Reading a Nanobody Interface on a Ubiquitin Surface, One Variant at a Time

The most distinctive residue on this face of the target is its only tryptophan, a broad aromatic side chain beside a positively charged arginine. The target is ubiquitin from Sulfolobaceae, and the surface around that tryptophan is mixed: a phenylalanine and an isoleucine offer greasy patches, a lysine and a glutamate carry opposite charges, and a loop of serine, asparagine and tyrosine is polar but partly aromatic. The binder is a nanobody, a single antibody domain that recognizes its target mainly through three loops, CDR1, CDR2 and CDR3.

Target sequence: MIKIVLKGPLVSQIGKREIEINATSIFEALSSIDNGKSILIDRNNKIRAGYIILVNGKDWRMLESNYLQPNDIIEIIPVNHGG
Starting nanobody sequence: QVQLVESGGGLVQAGGSLRLSCAASGYTSGISDMGWYRQAPGKERELVAGISIRSGRTYYADSVKGRFTISRDNAKNTVYLQMNSLKPEDTAVYYCAAYDKEDGGRMYWGQGTQVTVSS

The two are predicted to dock like this:
Amino acid sequence: MIKIVLKGPLVSQIGKREIEINATSIFEALSSIDNGKSILIDRNNKIRAGYIILVNGKDWRMLESNYLQPNDIIEIIPVNHGG
Amino acid sequence: QVQLVESGGGLVQAGGSLRLSCAASGYTSGISDMGWYRQAPGKERELVAGISIRSGRTYYADSVKGRFTISRDNAKNTVYLQMNSLKPEDTAVYYCAAYDKEDGGRMYWGQGTQVTVSS
């Protein structure tokens, strides 16, 4: 079970502040939130720019692997930089 | 671009074995993880086994632990899934996946290979 914490405008876009899901990778977790709407993942299966994504407080790019552990917390923070 | 070519699927009797292969080609230098997912009819796609390219650390779903082994041939950019003691519940389409952390977290998928385990 993974906990996802949404921030800023994302709360309104998704309709929830916190979500608990079963996911085993960062990509799976983000895809589940997107639910086909391409909010977080683009049409080329890439994570969209404009978000800070933290796993237990650490940026996803600094993690050694894409895989998650039970009770991991993902925070998704939109950043407003014009693009 | 990364291309993934899968092989090794088929029909096998319960208790049997299969070995899946997945060869990655193209611009592979940014791939940080490779693995196998499966999707059975009426179920969500699930991670079966994964391997971190730099560390060699492996992950297995509980349902396959002790029966399946993921391995990698660094010289060939190829990962293998050795599936032993197969059960009818292992029947699914198996997809190779590669995660390119350096290309915005892009996930690449193979075409899928059918594994059917008969009793």
């Amino acid at each position: 079970m993974i906990k996802i914490v949404l921030k800023g405008p994302l709360v309104s876009q998704i309709g929830k502040r916190e979500i608990e899901i079963n996911a085993t990778s960062i990509f799976e977790a983000l895809s589940s939130i997107d639910n086909g709407k391409s909010i977080l993942i683009d049409r080329n299966n890439k994570i969209r720019a404009g978000y800070i994504i933290l796993v237990n407080g650490k940026d996803w790019r600094m993690l050694e692997s894409n895989y998650l552990q039970p009770n991991d917390i993902i925070e998704i923070i939109p950043v407003n930089h014009g693009g | 671009q990364v291309q993934l070519v899968e092989s090794g699927g088929g029909l096998v009797q319960a208790g049997g074995s299969l070995r899946l292969s997945c060869a990655a080609s193209g611009y592979t230098s940014g791939i940080s993880d490779m693995g196998w997912y499966r999707q059975a009819p009426g179920k969500e796609r699930e991670l079966v086994a994964g391997i971190s390219i730099r560390s060699g650390r492996t992950y297995y779903a509980d349902s396959v632990k002790g029966r399946f082994t993921i391995s990698r041939d660094n010289a060939k950019n190829t990962v293998y899934l050795q599936m032993n003691s197969l059960k009818p519940e292992d029947t699914a389409v198996y997809y190779c996946a590669a995660y390119d952390k350096e290309d915005g977290g892009r996930m690449y998928w193979g075409q899928g290979t059918q594994v059917t385990v008969s009793s």

Residues are numbered sequentially along each chain, not by an antibody scheme. The tryptophan is Trp60, and its neighbors include Phe27, Lys46, Ile47, Arg61, Glu64, Ser65, Asn66 and Tyr67. No laboratory measurements were used here; the structures and the effects on binding are all computed predictions. Each variant was compared with the incumbent, the best design up to that point.

1. The first variant carried one swap, M107W, near the end of the binder's CDR3. The starting design had no confidently modelled pose, so the contacts of its Met107 cannot be described. The variant was inferior by the score, and the starting design remained the incumbent. Trp107 had no reliable pose either, so the contacts offer no explanation.

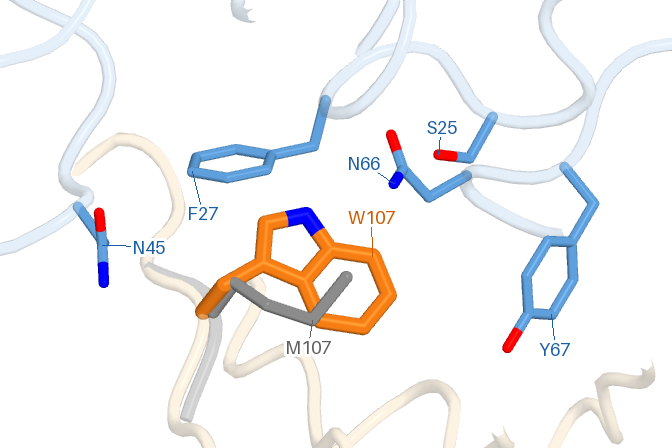
M107W in the binder's CDR3, with the old side chain in gray, the new one in orange and target residues, including Phe27, Asn45 and Tyr67, in blue. Throughout, dashed lines are the polar contacts of just the one model drawn; the text follows the consensus of the predictions, so the two can differ.

2. Two swaps were made together: M34L in CDR1 and Y99F in CDR3. The old residues again had no confident contacts to report. Predicted binding was far stronger, and the variant became the incumbent, carrying both swaps forward. In the new model, the binder's Phe99 packed against the target's Phe27, Ile47, Trp60 and Asn66, while the backbone of Leu34 hydrogen-bonded to Tyr67. Phenylalanine is less polar than tyrosine, which may suit this largely greasy patch, but the pair does not show which swap mattered.

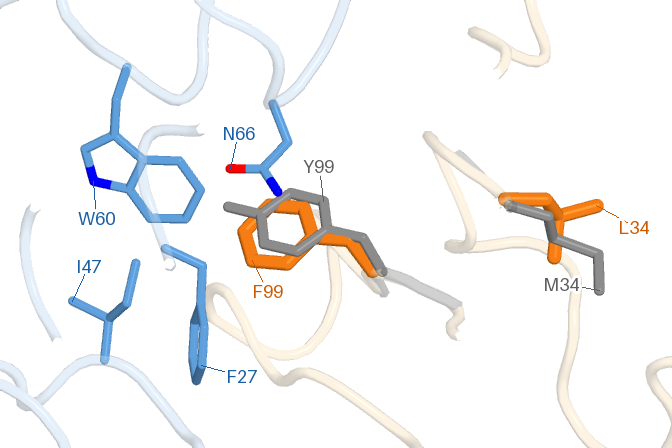
Y99F and M34L in the binder, with the target's Phe27, Ile47, Trp60 and Asn66.

3. The next variant combined F99L and K101D, both in CDR3. Phe99 made the contacts just described; Lys101 packed on the target's Trp60 and Arg61, and its side chain hydrogen-bonded to the backbone of Arg61 and Leu63. The variant scored far below the incumbent, which was kept. No confident pose remained for either new residue. Aspartate is shorter than lysine and opposite in charge, so it probably could not replace those contacts, though the leucine may have contributed too.

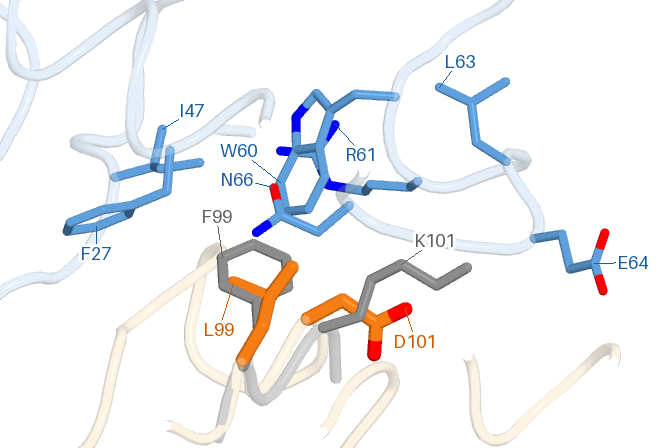
F99L and K101D, laid onto the earlier design's pose, with the target's Phe27, Trp60, Arg61 and Leu63.

4. Here S32G in CDR1 was paired with F99L. Ser32 had no steady contact with the target, whereas Phe99 held its aromatic and greasy neighbors. The predicted effect was strongly negative, and the incumbent stayed. Leu99 kept only Asn66, and Gly32 touched nothing steadily. Elsewhere, the binder's Ser55 lost a hydrogen bond to Glu64, and Lys101 lost its bond to the backbone of Arg61. Leucine has no aromatic ring, which may explain the reduced packing, but the glycine cannot be excluded as a cause.

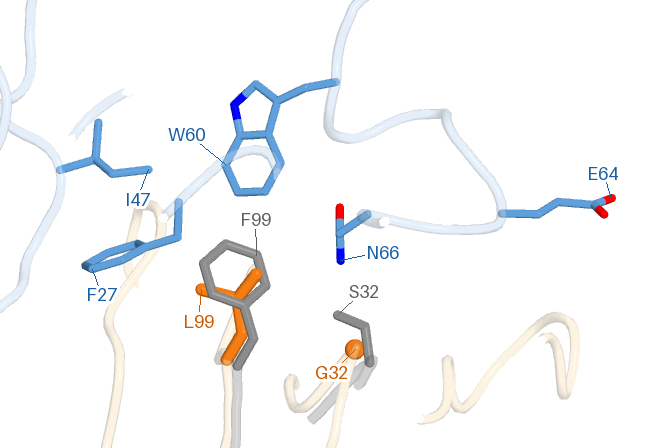
F99L and S32G in the binder, with the target's Phe27, Ile47, Trp60 and Asn66.

5. R57S in CDR2 came with G105Y in CDR3. Arg57 had no steady target contact; Gly105 shared a backbone-to-backbone hydrogen bond with the target's Ile47. The combination was computed to be highly unfavorable, so neither swap was kept. Yet Tyr105 retained that bond and added packing on Trp60 and Arg61, and several binder residues gained hydrogen bonds. Against this, Ser55 lost its bond to Glu64, and Lys101 lost both its packing on Arg61 and its bond to that residue's backbone. The bulky tyrosine may have crowded Lys101, but the contacts do not fully account for so large a drop.

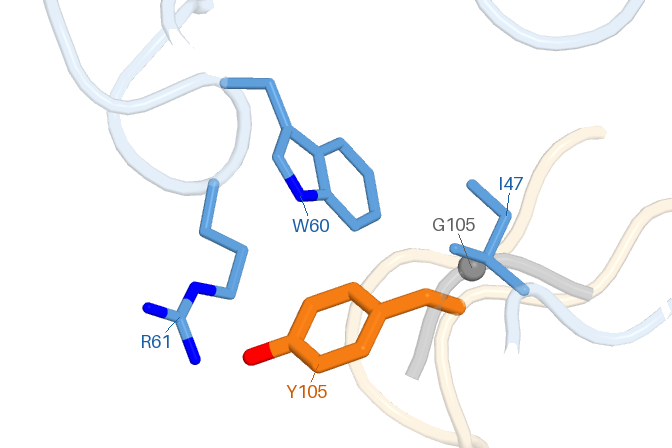
G105Y in the binder's CDR3, with the target's Ile47, Trp60 and Arg61.

6. This variant joined D33T in CDR1 to G50Y in CDR2. Asp33 packed on the target's Ser65, Asn66 and Tyr67, and its side chain hydrogen-bonded to the backbone of Asn66; Gly50 made only slight contact with Tyr67. By the score it was far inferior to the incumbent, which stood. Neither new residue had a dependable pose. Threonine lacks aspartate's charge and tyrosine is much larger than glycine, so either change could plausibly have disturbed this corner.

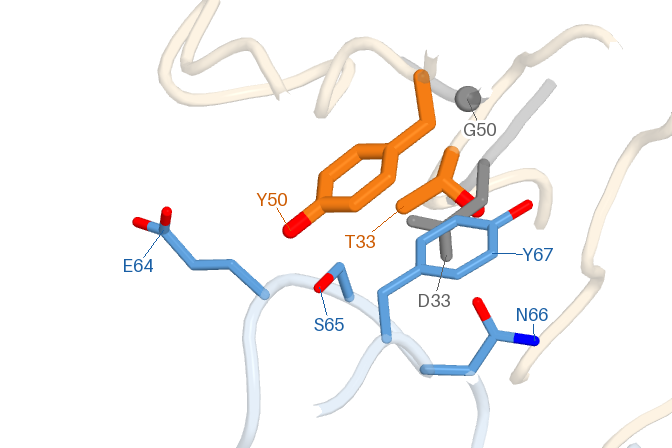
D33T and G50Y in the binder, with the target's Glu64, Ser65, Asn66 and Tyr67.

7. F99N and M107Y were tried together in CDR3. Phe99 packed on its patch around Trp60, while Met107 packed on the target's Phe27 and shared a backbone-to-backbone hydrogen bond with Asn45. Predicted binding was far weaker, and the incumbent was unchanged. Confidence in the pose was lost at both positions. Polar asparagine is probably a poor match for the greasy surroundings of residue 99, though the tyrosine's share is unknown.

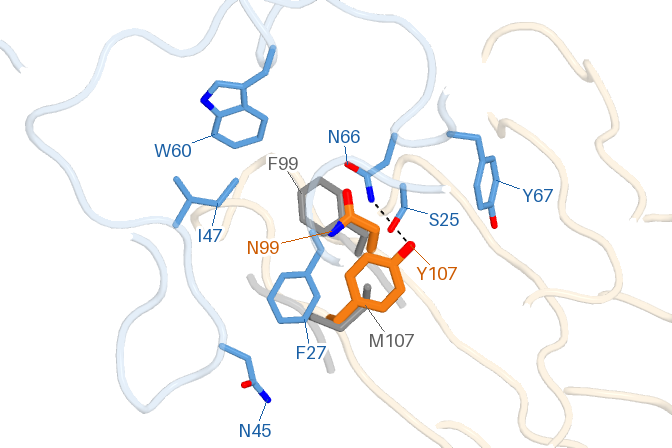
M107Y and F99N in the binder, with the target's Phe27, Asn45, Ile47 and Trp60.

8. A single swap, G35F, was made in CDR1, where Gly35 lightly touched the target's Tyr67. The variant scored below the incumbent and was set aside. Phe35 did pack on Tyr67, but the neighboring Asp33 lost its packing on Ser65 and Tyr67 and its hydrogen bond to the backbone of Asn66. The likely reason is size: the large ring may have gained one contact by displacing several others.

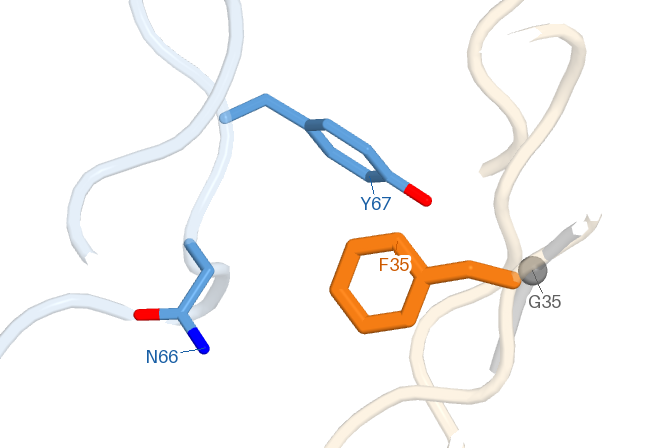
G35F in the binder's CDR1, with the target's Asn66 and Tyr67.

9. F99T and K101D changed two CDR3 residues that both reached Trp60, with Lys101 also holding Arg61 and the backbone of Leu63. The predicted effect was negative and large; the incumbent held. No trustworthy pose was found for Thr99 or Asp101. Threonine is smaller than phenylalanine and has no ring, so it probably could not cover the same surface, but the charge reversal at 101 occurred alongside it.

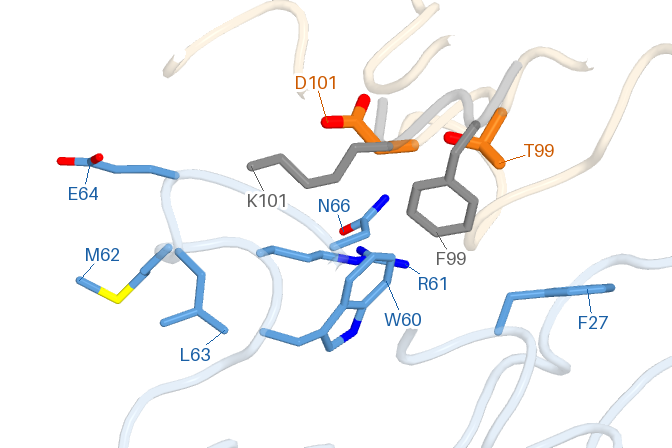
K101D and F99T in the binder, with the target's Phe27, Trp60, Arg61 and Leu63.

10. R106G stood alone in CDR3. Arg106 packed on the target's Lys46, and its side chain hydrogen-bonded to the backbone of Asn44. The swap was computed to be unfavorable, and Arg106 was retained. Gly106 only grazed Asn45 and Lys46, and the backbone of the binder's Asp103 lost its hydrogen bond to Lys46. New hydrogen bonds from Asp33, Ser52 and Gly104 did not compensate in the prediction. Glycine has no side chain with which to replace arginine's contacts, the probable reason for the loss.

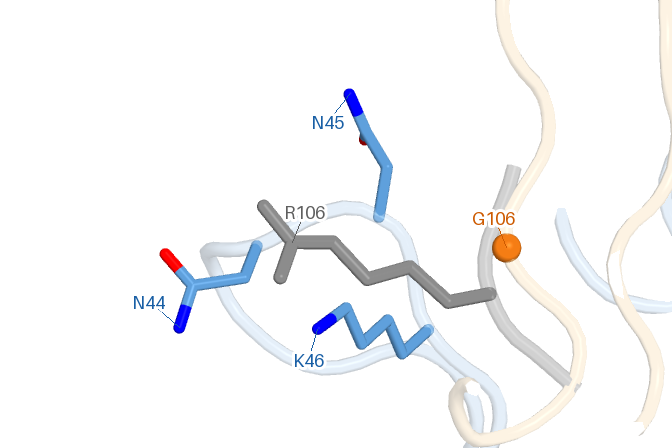
R106G in the binder's CDR3, with the target's Asn44, Asn45 and Lys46.

11. The adjacent swaps G104R and G105P fell in the middle of CDR3. Gly104 lightly touched the target's Lys46, Ile47 and Trp60; Gly105 held its backbone-to-backbone hydrogen bond with Ile47. This variant was far inferior by the score, leaving the incumbent in place. It had no confident pose at either position. Arginine added bulk and positive charge near Lys46, and proline is rigid, so both are plausible causes that cannot be separated.

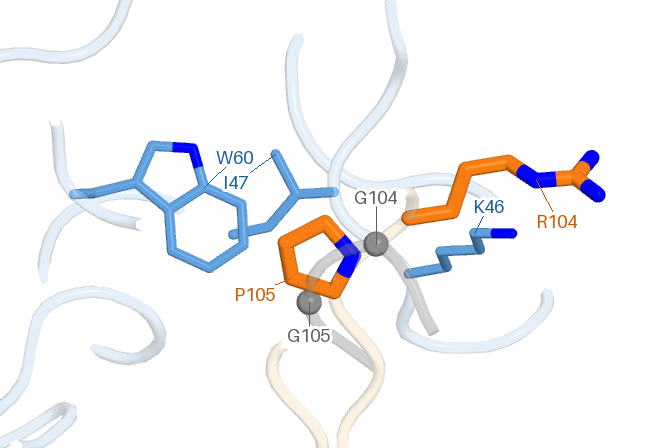
G105P and G104R, laid onto the earlier design's pose, with the target's Lys46, Ile47 and Trp60.

12. L34F in CDR1 was coupled with R106E in CDR3. The backbone of Leu34 hydrogen-bonded to the target's Tyr67, and Arg106 contacted Asn44 and Lys46. Predicted binding fell far below the incumbent's, and both swaps were dropped. Phe34 preserved the backbone bond, and the backbone of Gly35 gained one to Tyr67. Glu106 still packed on Lys46 but lost the bond to Asn44. An opposite charge beside Lys46 was evidently not enough, and the modest change in contacts leaves the size of the drop partly unexplained.

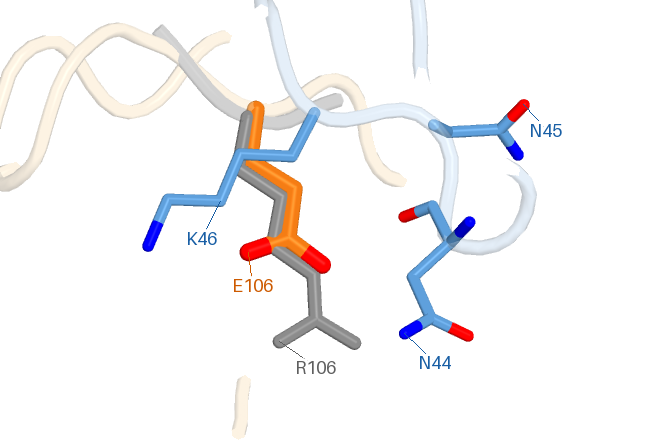
R106E in the binder's CDR3, with the target's Asn44, Asn45 and Lys46.

13. D103T accompanied R106G in CDR3. Asp103 formed a salt bridge with the target's Lys46, along with a backbone hydrogen bond to it, and Arg106 made its usual contacts. The pair scored far below the incumbent, which survived again. Thr103 and Gly106 left only light contact with Lys46 and Asn45, while Asp33 gained a hydrogen bond to Ser65. Uncharged threonine cannot form a salt bridge; since R106G alone gave a smaller drop, losing Asp103 probably added to the harm.

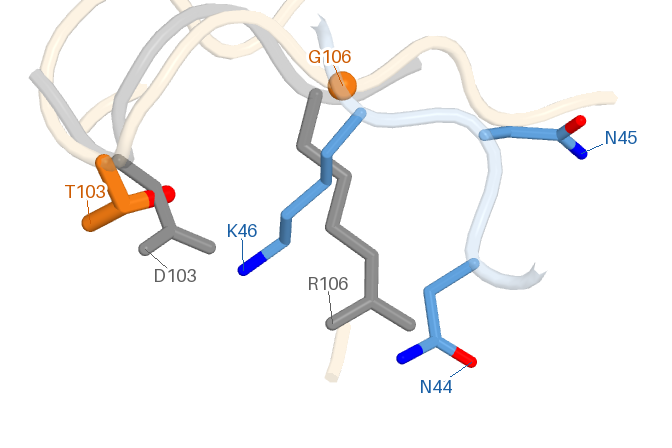
R106G and D103T in the binder, with the target's Asn44, Asn45 and Lys46.

14. D33E in CDR1 was combined with R106F in CDR3. Asp33 contacted the target's Ser65, Asn66 and Tyr67, and Arg106 contacted Asn44 and Lys46. The outcome was computed to be strongly unfavorable, so the incumbent remained. Neither replacement had a confident pose. Glutamate keeps aspartate's charge but is longer, which may not fit here; phenylalanine, meanwhile, removes arginine's charge and polarity.

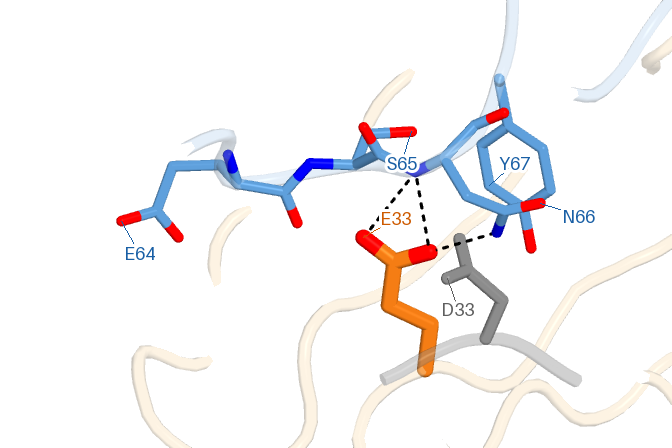
D33E in the binder's CDR1, with the target's Glu64, Ser65, Asn66 and Tyr67.

15. S32N was a lone swap in CDR1, at a serine without steady target contact. The variant was superior by the score and became the incumbent, now carrying Asn32 with Leu34 and Phe99. The side chain of Asn32 hydrogen-bonded to the backbone of the target's Glu64. Nearby, Asp33 gained a hydrogen bond to Asn66 but lost packing on it. Asparagine's longer polar side chain probably allowed the new bond.

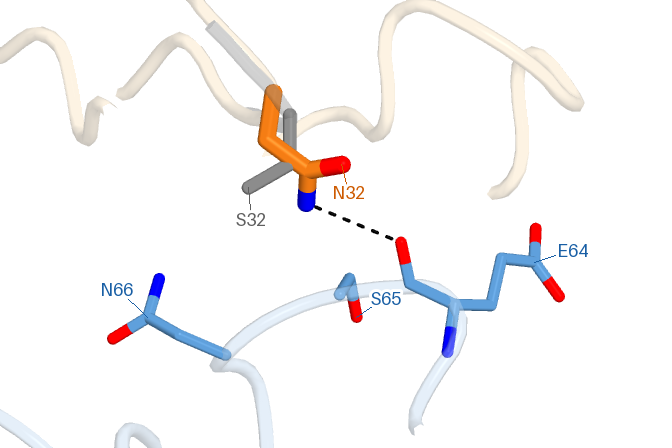
S32N in the binder's CDR1, with the target's Glu64, Ser65 and Asn66.

16. N32R in CDR1 was tested with S52N in CDR2. Asn32 held the backbone of the target's Glu64, and Ser52 lightly touched Glu64, Ser65 and Tyr67. The predicted effect was negative, so Asn32 and Ser52 were retained. Arg32 had no steady contact, while Asn52 hydrogen-bonded to the backbone of Glu64 and packed on Glu64 and Ser65. One bond to Glu64 thus seemed to replace another, and the contacts do not make clear why the exchange was worse.

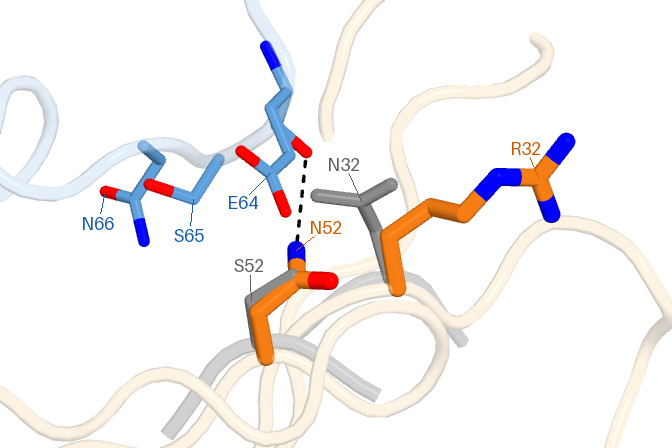
S52N and N32R in the binder, with the target's Glu64, Ser65 and Asn66.

17. S52V in CDR2 was joined to G104N in CDR3. Ser52 and Gly104 each made only light contact, the first around the target's Glu64 and the second around Lys46. Predicted binding was stronger, and both swaps entered the incumbent. Val52 touched the same residues as lightly as before. Asn104 packed on Lys46 and formed a backbone-to-backbone hydrogen bond with Ile47. Other contacts were exchanged: Asp33 and Tyr37 gained hydrogen bonds to Tyr67 and Asn66, while Asp33 and Tyr59 lost contacts with Ser65. Asparagine's added side chain may have helped, but valine's contribution was not isolated.

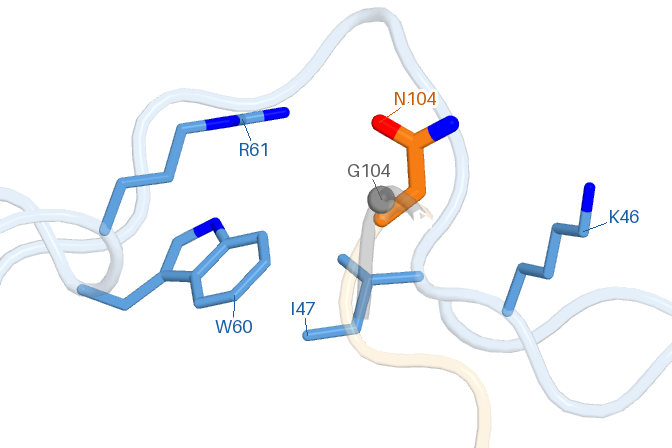
G104N in the binder's CDR3, with the target's Lys46, Ile47, Trp60 and Arg61.

18. T28I and G30H were introduced together in CDR1, where neither old residue had a steady target contact. The variant scored above the incumbent and replaced it. Ile28 and His30 made no steady contact either. Elsewhere, Asp33 regained packing on the target's Ser65, Tyr37 packed on Phe27 and Tyr59 packed on Leu68, while Asn32 lost its bond to the backbone of Glu64. Any benefit from the new residues would have to be indirect, and the contacts do not show how it arose.

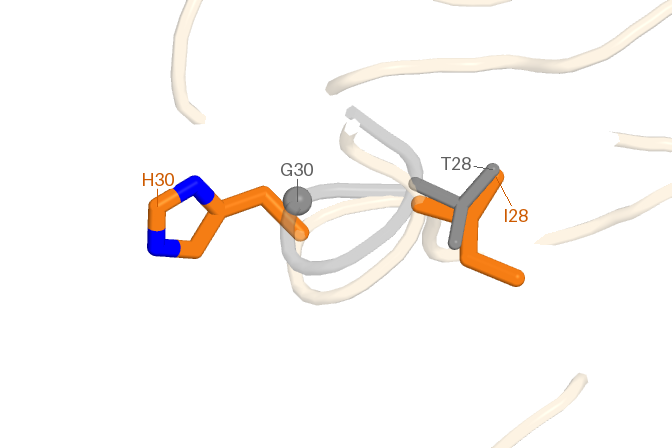
T28I and G30H in the binder's CDR1, with no target residue close enough to be drawn.

This last variant was the overall best, far superior by the score to the starting design. It carried T28I, G30H, S32N, M34L, S52V, Y99F and G104N.

Final nanobody sequence: QVQLVESGGGLVQAGGSLRLSCAASGYISHINDLGWYRQAPGKERELVAGIVIRSGRTYYADSVKGRFTISRDNAKNTVYLQMNSLKPEDTAVYYCAAFDKEDNGRMYWGQGTQVTVSS

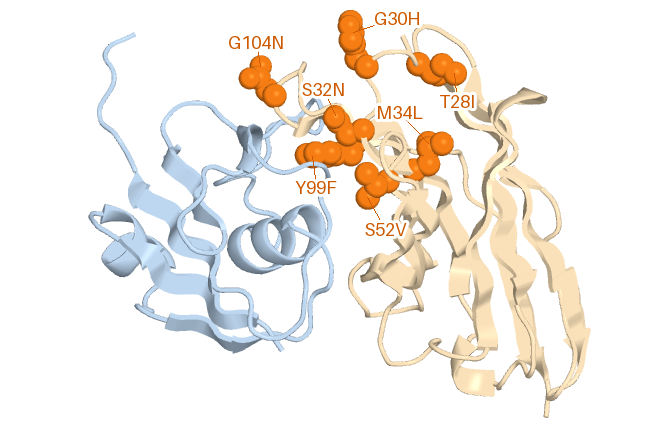
The whole final complex, with the target in pale blue, the binder in pale orange and the side chains that differ from the start shown as orange spheres.

What does this target want from a binder? Around Trp60, the predictions favored a large, greasy aromatic at position 99 and a lysine at 101. Leucine, asparagine and threonine at 99 all accompanied large drops, as did aspartate at 101, but always in combination with another swap. At 107, methionine packed on Phe27; tryptophan scored worse in the starting design, and tyrosine fared badly alongside F99N.

Near Lys46, the favored pattern was an aspartate at 103 for the salt bridge and an arginine at 106, despite its like charge. Only glycine was tested alone at 106, and it was worse. Asparagine at 104 looked promising, though it arrived with Val52. Glycine at 105 is best left alone, since tyrosine and proline there both belonged to poorly scoring pairs.

Facing Ser65, Asn66 and Tyr67, an aspartate at 33 was favored over threonine or glutamate, again judged only from pairs. Leucine at 34 contributed through its backbone, and small glycine at 35 was preferred to phenylalanine. Asparagine at 32 helped when tested alone, although its bond to Glu64 was absent from the final model. Val52 packed on Glu64, Ser65 and Tyr67 there, while the framework residues Tyr37 and Leu47 lent further support.

The predictions therefore favor keeping the aromatic at 99 and the charges at 33, 101, 103 and 106, and avoiding bulk at the tight glycines. The gain that came with Ile28 and His30 is best treated as unexplained.